# Substitutions in a minibinder against tRNA-specific adenosine deaminase

The target is a bacterial tRNA-specific adenosine deaminase.

Target sequence: MTAQSFMDLALKQAEIAALSGEVPIGCVVVHDGAVIAQAANRTLIDRDPTAHAEMVALREAAQKLGRERLTDCDLYVTLEPCTMCAGAISYARIRRLYYGALDPKGGAVDSGVRFFNSPTCHHTPDVYPAVGEDKAGTLLRDFFKARR

Starting binder sequence: DLIEEFIDFYQKEAFSAENAEEGIELLEAYVKDKVENSDASEKIMRRMLRMAELTREILETIKKMENQ

In silico complex, binder last:
């Protein structure tokens, strides 16, 4: 399976989020070629400001594997991670991070604070941007346009 | 609202099923019942149907990956 195939699953989760009224962000975590966690943004439905797709998926993956260090896992997310999620990805020791759309306002990987370049970041994943970017960007623009 | 009821049903009843296929079948039956037996708008019905469709697509794709 390709990186695009796993990102396509994350994009379906993002569409589910949009249909439920959430910001359309989706995430999957992969271990040994198998999806072990998948999530959509849930901040509104869970009433939890930290329930970003990455956070939910990381917790699910850790539970599935029975450990807190996800050193052999790859994470696919439809939008560039924010500062909180970049920190969580580092703490989880994610091997590879794939993200779709750039987020110039809220992103913290190639935008903003660029957390993985921080001296306090002790684990940095290999980063692969712009996977499925056109689809991810369209979902976000359509979601925010409808809410003006 | 009906979308919140749908998500709550998915999380509590359908998603907790031991078999992912059983869970999606419960979800599809739930949506069919609401389409036939509620006065929800066509727009809300289409949203629920699309969400169930996406959930099944995800399940089928994951099953395909597991067979590789």
């Amino acid at each position: 399976m390709t990186a695009q195939s796993f990102m396509d699953l994350a994009l379906k989760q993002a569409e589910i989020a949009a249909l439920s009224g959430e910001v359309p962000i989706g995430c999957v975590v992969v271990h040994d070629g198998a999806v072990i966690a998948q999530a959509a943004n849930r901040t509104l439905i869970d009433r939890d400001p930290t329930a970003h797709a990455e956070m939910v998926a990381l917790r699910e993956a850790a539970q599935k594997l029975g450990r807190e260090r996800l050193t052999d896992c790859d994470l696919y997310v439809t939008l560039e991670p924010c500062t909180m999620c970049a920190g969580a990805i580092s703490y989880a020791r994610i091997r590879r991070l794939y993200y779709g759309a750039l987020d110039p306002k809220g992103g913290a990987v190639d935008s903003g604070v660029r957390f993985f370049n921080s001296p306090t970041c002790h684990h940095t994943p290999d980063v692969y941007p712009a996977v499925g970017e056109d689809k991810a960007g369209t979902l976000l623009r359509d979601f925010f346009k409808a809410r003006r | 609202d009906l979308i919140e009821e749908f998500i709550d049903f998915y999380q509590k009843e359908a998603f907790s099923a031991e078999n992912a296929e059983e869970g999606i079948e419960l979800l599809e039956a739930y949506v069919k019942d609401k389409v036939e037996n509620s006065d929800a708008s066509e727009k809300i019905m289409r949203r629920m149907l699309r969400m169930a469709e996406l959930t099944r697509e995800i399940l089928e794709t994951i099953k395909k990956m597991e067979n590789q």

Every structure and binding outcome here is a computed prediction, not a measurement.

Design 1. Can Q11F, T61Y and Q68M together be regarded as beneficial for engaging the target? Prediction: No, they are detrimental. In the starting binder, Q11 on helix 1 grazes target R42, I45 and D46, T61 on helix 3 rests against target L9, and the terminal Q68 brushes target M1. The variant cannot be placed reliably. The two aromatic rings may crowd the interface, but no substitution is tested alone.

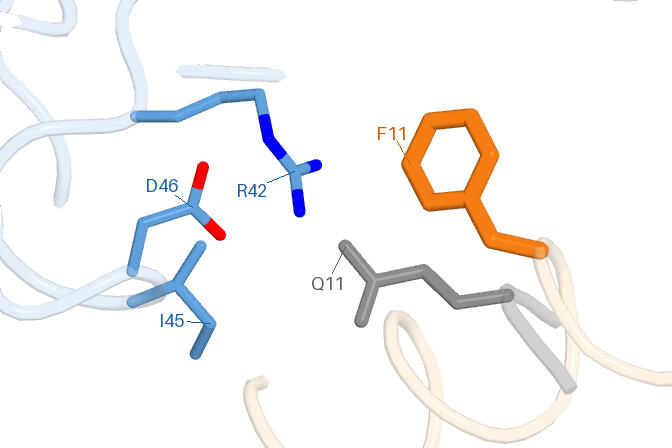
Q11F is overlaid on the earlier pose, with the old side chain gray, the new one orange, and target R42, I45 and D46 blue. Only one of the repeated predictions is pictured each time, with dashes for its possible hydrogen bonds; only those that persist from model to model count as bonds in the text.

Design 2. Would the binder bind better or worse after R50Y and M65Q? Prediction: Worse, apparently. On helix 3, R50 forms a salt bridge with target E15 and touches L19, while M65 lies against target M1, S5, F6 and L9. No dependable pose emerges, perhaps because a charge pair is removed and a polar amide meets a mostly nonpolar patch. The starting binder remains the working design.

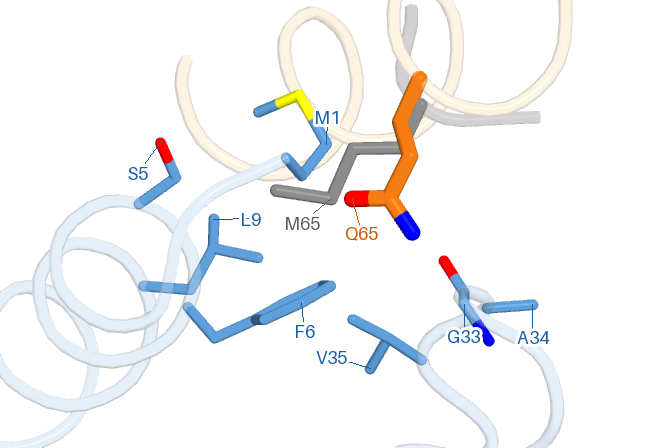
M65Q is overlaid on the earlier pose near target M1, S5, F6 and L9.

Design 3. Which binds more tightly, the F15L variant or the working design? Prediction: The F15L variant. F15 on helix 1 has no stable partner, whereas leucine packs against target Q38. Elsewhere, binder E4 gains a salt bridge with target R47, and binder Y10 gains a hydrogen bond to target Q13 and contact with I16. The smaller side chain may let helix 1 settle closer. F15L is carried forward.

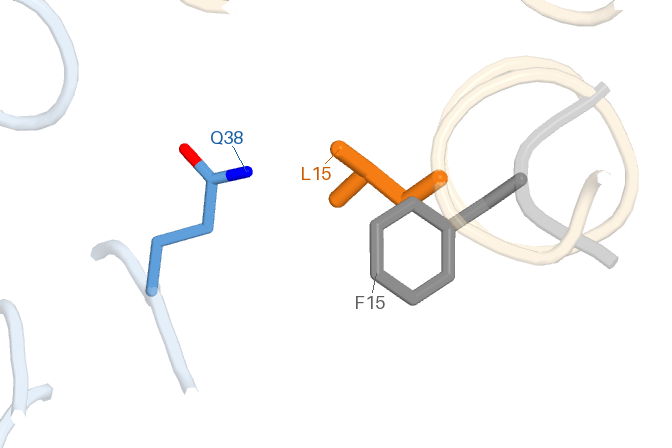
F15L is shown beside target Q38, with the old binder overlaid on the new pose.

Design 4. Do I3D and R47F damage binding? Prediction: They do; binding suffers. I3 on helix 1 touches target S20, a contact aspartate does not keep. On helix 3, phenylalanine still meets target L19 but loses the hydrogen bond that binder R47 makes to its backbone. The E4 salt bridge, the Y10 hydrogen bond and the contact of binder I58 with target L9 also disappear. Neither substitution is kept.

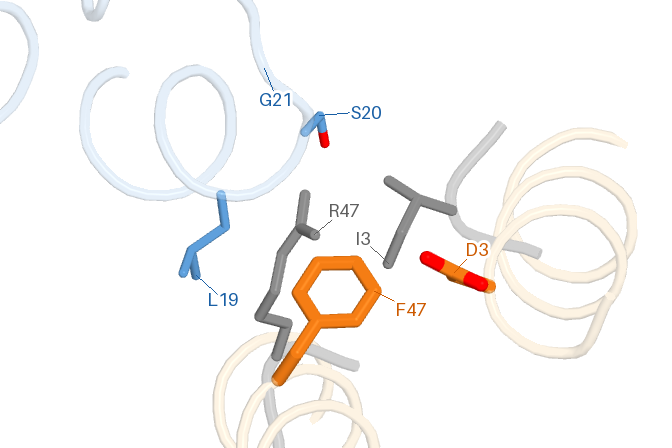
R47F and I3D are shown with target L19, S20 and G21.

Design 5. True or false: I7M weakens binding of the working design? Prediction: True, it becomes much weaker. I7 on helix 1 sits against target S20 and I45, and the variant has no reliable placement. Methionine is also hydrophobic, so the contacts do not explain so large a loss. The working design is unchanged.

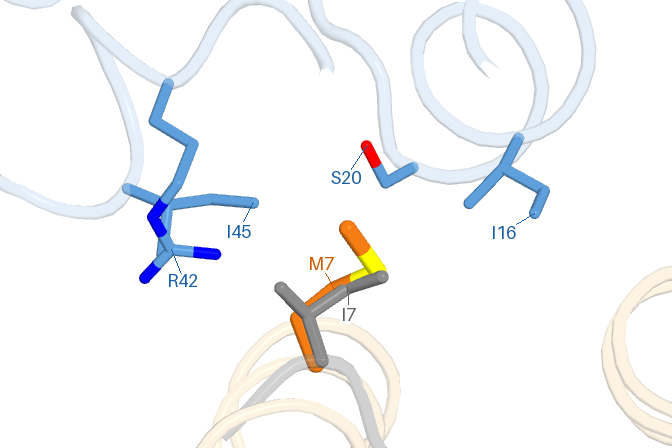
I7M is overlaid on the earlier pose near target I16, S20, R42 and I45.

Design 6. Relative to the working design, is the I58K variant a tighter or a looser binder? Prediction: Far looser. I58 on helix 3 nestles among target L9, K12 and Q13. Lysine yields no convincing complex, plausibly because it would bury a positive charge beside target K12. I58 stays.

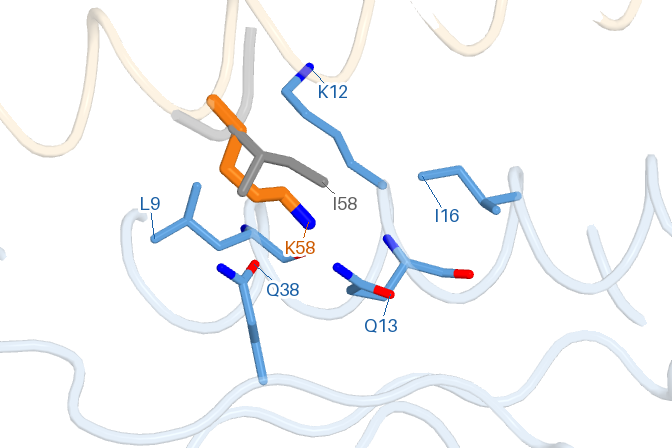
I58K is overlaid on the earlier pose near target L9, K12 and Q13.

Design 7. Can I3Q with I58V be considered helpful for binding? Prediction: No, the pair is strongly detrimental. Glutamine makes the side chain facing target S20 polar, and valine trims a carbon from the one facing target L9, K12 and Q13. The binder's position becomes uncertain. Reduced hydrophobic packing at either site could be responsible, and both isoleucines stay.

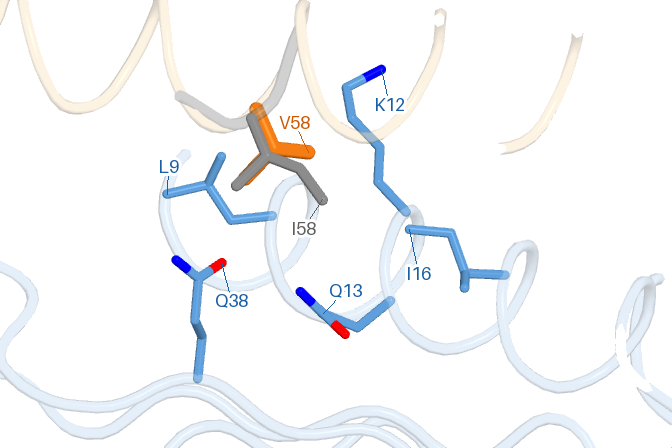
I58V is overlaid on the earlier pose near target L9, K12 and Q13.

Design 8. Would binding be better or worse after E4K, I7M and S16Q? Prediction: Much better. All three lie on helix 1. K4 trades the salt bridge with target R47 for packing against I45. M7 keeps target S20 and I45, reaches I16, and adds a backbone hydrogen bond with R42. Q16 hydrogen bonds to target E60, where the shorter serine had no lasting partner. Binder Q11 also bonds to the backbone of target Q38. There are apparent costs: binder D8 and K12 approach like charges on target D46 and R42, respectively, and binder I58 loses target Q13. Since I7M alone fares badly, its effect seems to depend on its companions. All three enter the working design, and none can take sole credit.

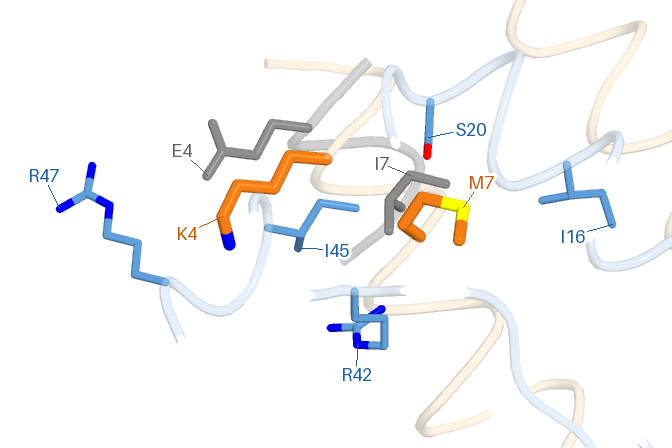
I7M and E4K are shown with target I16, S20, R42, I45 and R47.

Design 9. Which holds the target more tightly, the variant with R47W and I62W or the working design? Prediction: The working design, by a wide margin. On helix 3, binder R47 now only skims target L19, while I62 packs against target V35. With two tryptophans, no trustworthy pose is found. Either ring may be too bulky, and both are dropped.

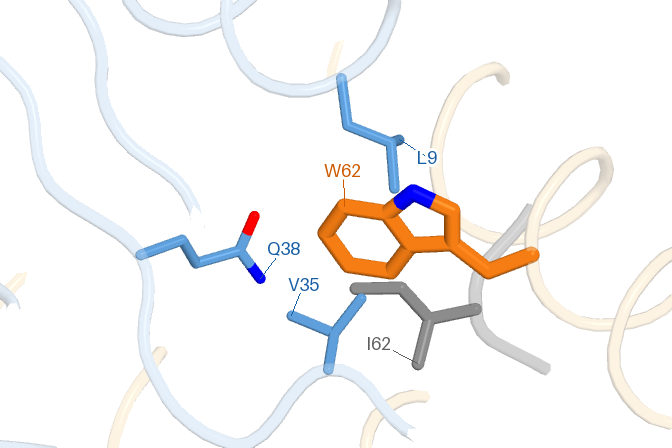
I62W is overlaid on the earlier pose near target L9, V35 and Q38.

Design 10. Does E28D damage binding? Prediction: It doesn't; binding is about the same. Position 28 lies on helix 2, and neither acid makes persistent contact with the target, which probably explains why shortening it matters little here. The working design is unchanged.

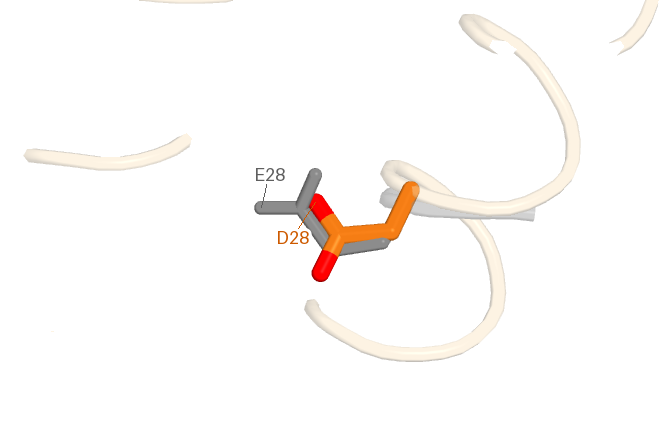
E28D is shown with no target residue close enough to draw.

Design 11. True or false: M7E, L15S and L54Y make a weaker binder? Prediction: True, a far weaker one. On helix 1, M7 covers target I16, S20 and I45, and L15 meets target Q38. On helix 3, L54 lies against target E15 and I16. The variant does not dock convincingly. A buried charge, lost packing or excess bulk could each contribute, and all three substitutions are discarded.

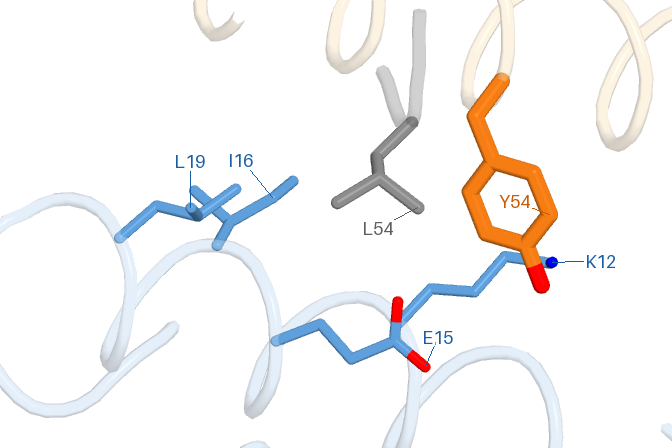
L54Y is overlaid on the earlier pose near target K12, E15, I16 and L19.

Design 12. Do Y10P and M65I give a tighter or a looser binder than the working design? Prediction: Much looser. Y10 hydrogen bonds to target Q13 and leans on Q13 and I16, while M65 contacts target M1 and F6. No clear binding mode remains. Proline probably disrupts helix 1, and branched isoleucine may lack methionine's reach, but their effects cannot be separated. Neither is kept.

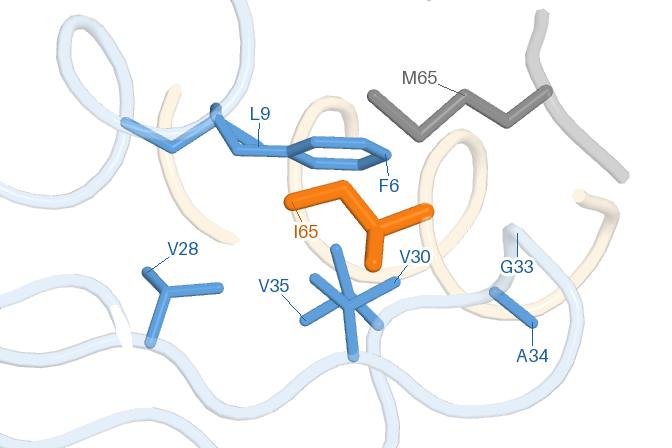
M65I is overlaid on the earlier pose near target F6, L9 and V35.

Design 13. Can Y10K be regarded as beneficial to the working design? Prediction: No, it is strongly detrimental. The aromatic ring against target Q13 and I16 gives way to a flexible, charged chain. With no reliable pose for the variant, the contacts cannot establish why it fares so poorly. The working design stands.

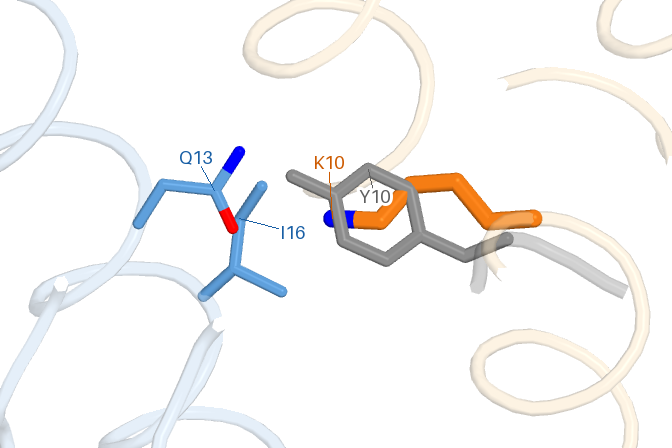
Y10K is overlaid on the earlier pose near target Q13 and I16.

Design 14. Would the binder bind better or worse after K4V? Prediction: Neither, it should be similar. K4 packs against target I45, which the shorter valine only grazes. Neither the positive charge nor close packing seems essential at this position. The working design keeps K4.

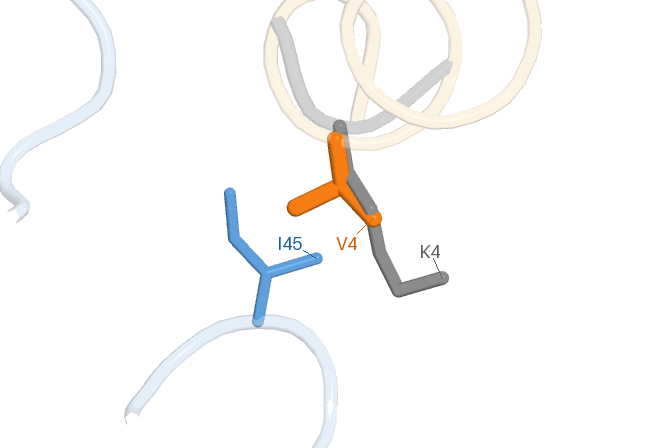
K4V is shown beside target I45.

Design 15. Which binds more tightly, the variant with Y10K and E28D or the working design? Prediction: The variant. K10 preserves the hydrogen bond to target Q13 and the contact with I16, as suits an amine on a long hydrocarbon chain. D28 still has no stable target partner. Binder M51 gains target I16, and binder I58 regains target Q13. Separately, Y10K is predicted to be very harmful and E28D neutral, and the contacts do not explain the reversal. Both are carried forward.

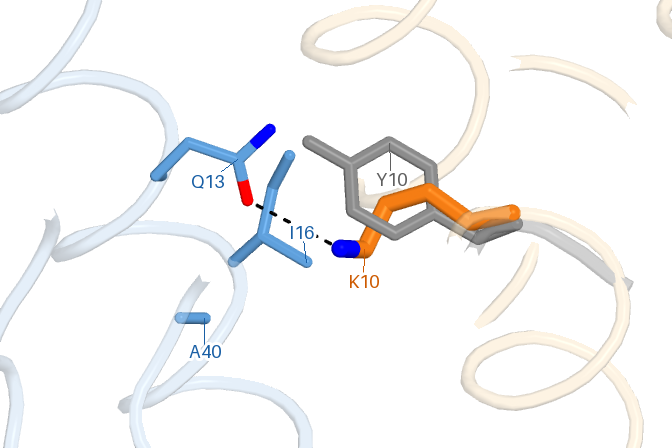
Y10K is shown with target Q13, I16 and A40.

Design 16. Do K10I, Q11E and Q16A harm binding? Prediction: They do; binding declines. I10 loses the hydrogen bond to target Q13 and scarcely reaches I16. Q11 bonds to target E60 and the Q38 backbone and touches A39, whereas E11 rests on target R42 and brings a negative charge near E60. A16 gives up the other bond to E60, and binder M51 loses target I16. Lost hydrogen bonds and new repulsion probably outweigh the relief of separating binder K12 from target R42. None is kept.

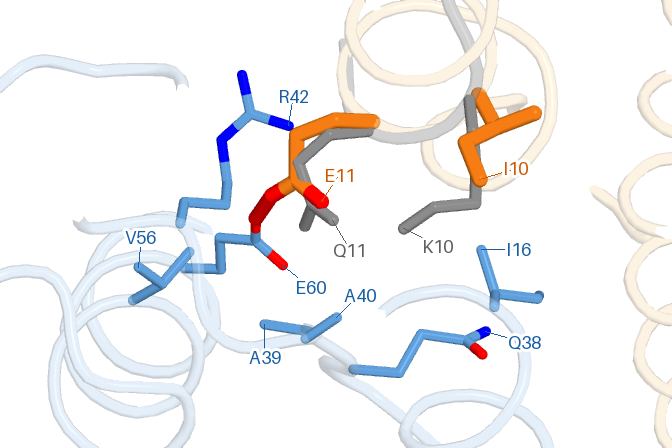
Q11E and K10I are shown with target I16, Q38, R42 and E60.

Design 17. Relative to the working design, is the variant with L54N and I58E tighter or looser? Prediction: Far looser. L54 and I58, a turn apart on helix 3, together cover target L9, K12, Q13, E15 and I16. Their replacements leave no credible pose, probably because an amide and an acid are costly to bury there. Both are rejected.

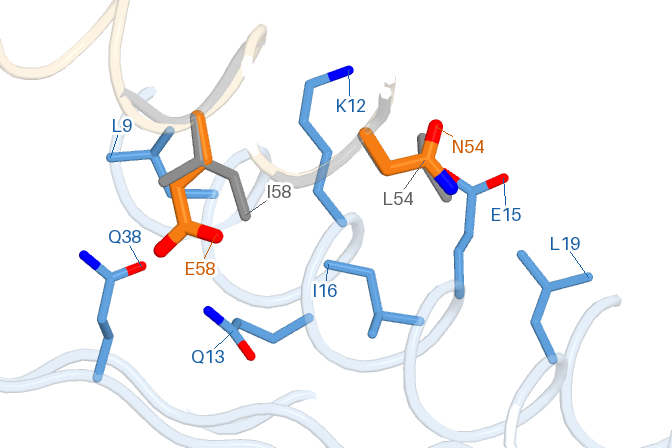
L54N and I58E are overlaid on the earlier pose near target L9, K12, Q13, E15 and I16.

The best overall is design 15, which carries E4K, I7M, Y10K, F15L, S16Q and E28D. It has a confidently modelled interface and is predicted to bind far better than the start.

Final sequence: DLIKEFMDFKQKEALQAENAEEGIELLDAYVKDKVENSDASEKIMRRMLRMAELTREILETIKKMENQ

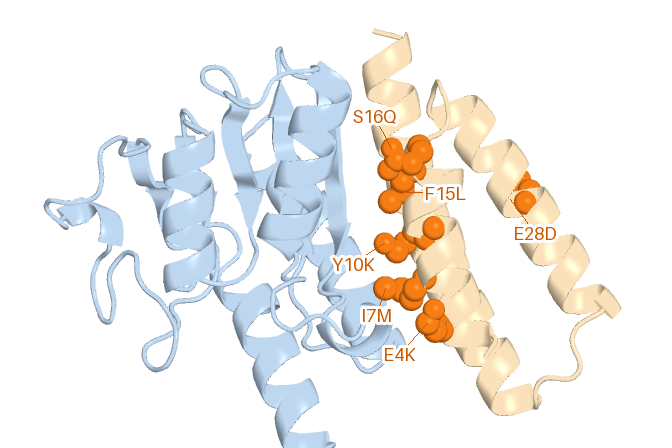
The final complex shows the target in pale blue and the binder in pale orange, with side chains that differ from the start as orange spheres.

The predictions favor a binder that meets this target with two helices. On helix 3, they favor aliphatic side chains at M51, L54, I58, I62 and M65, covering target F6, L9, I16, L19 and V35. Alongside these, binder R47 bonds to the backbone of target L19, and binder E57 pairs with target K12.

On helix 1, they favor I3 against target S20, leucine over phenylalanine at 15, and neutral hydrogen bond donors at 11 and 16 facing target E60. Position 4 accepts lysine or valine. M7 supplies hydrophobic packing and K10 a hydrogen bond to target Q13, but each is favored only in combination with other substitutions.

The predictions disfavor charge at binder position 58, the clearest warning. Designs with several substitutions also argue against bulky aromatics along helix 3, polar replacements for hydrophobic contacts, proline in helix 1, and an acid facing target E60.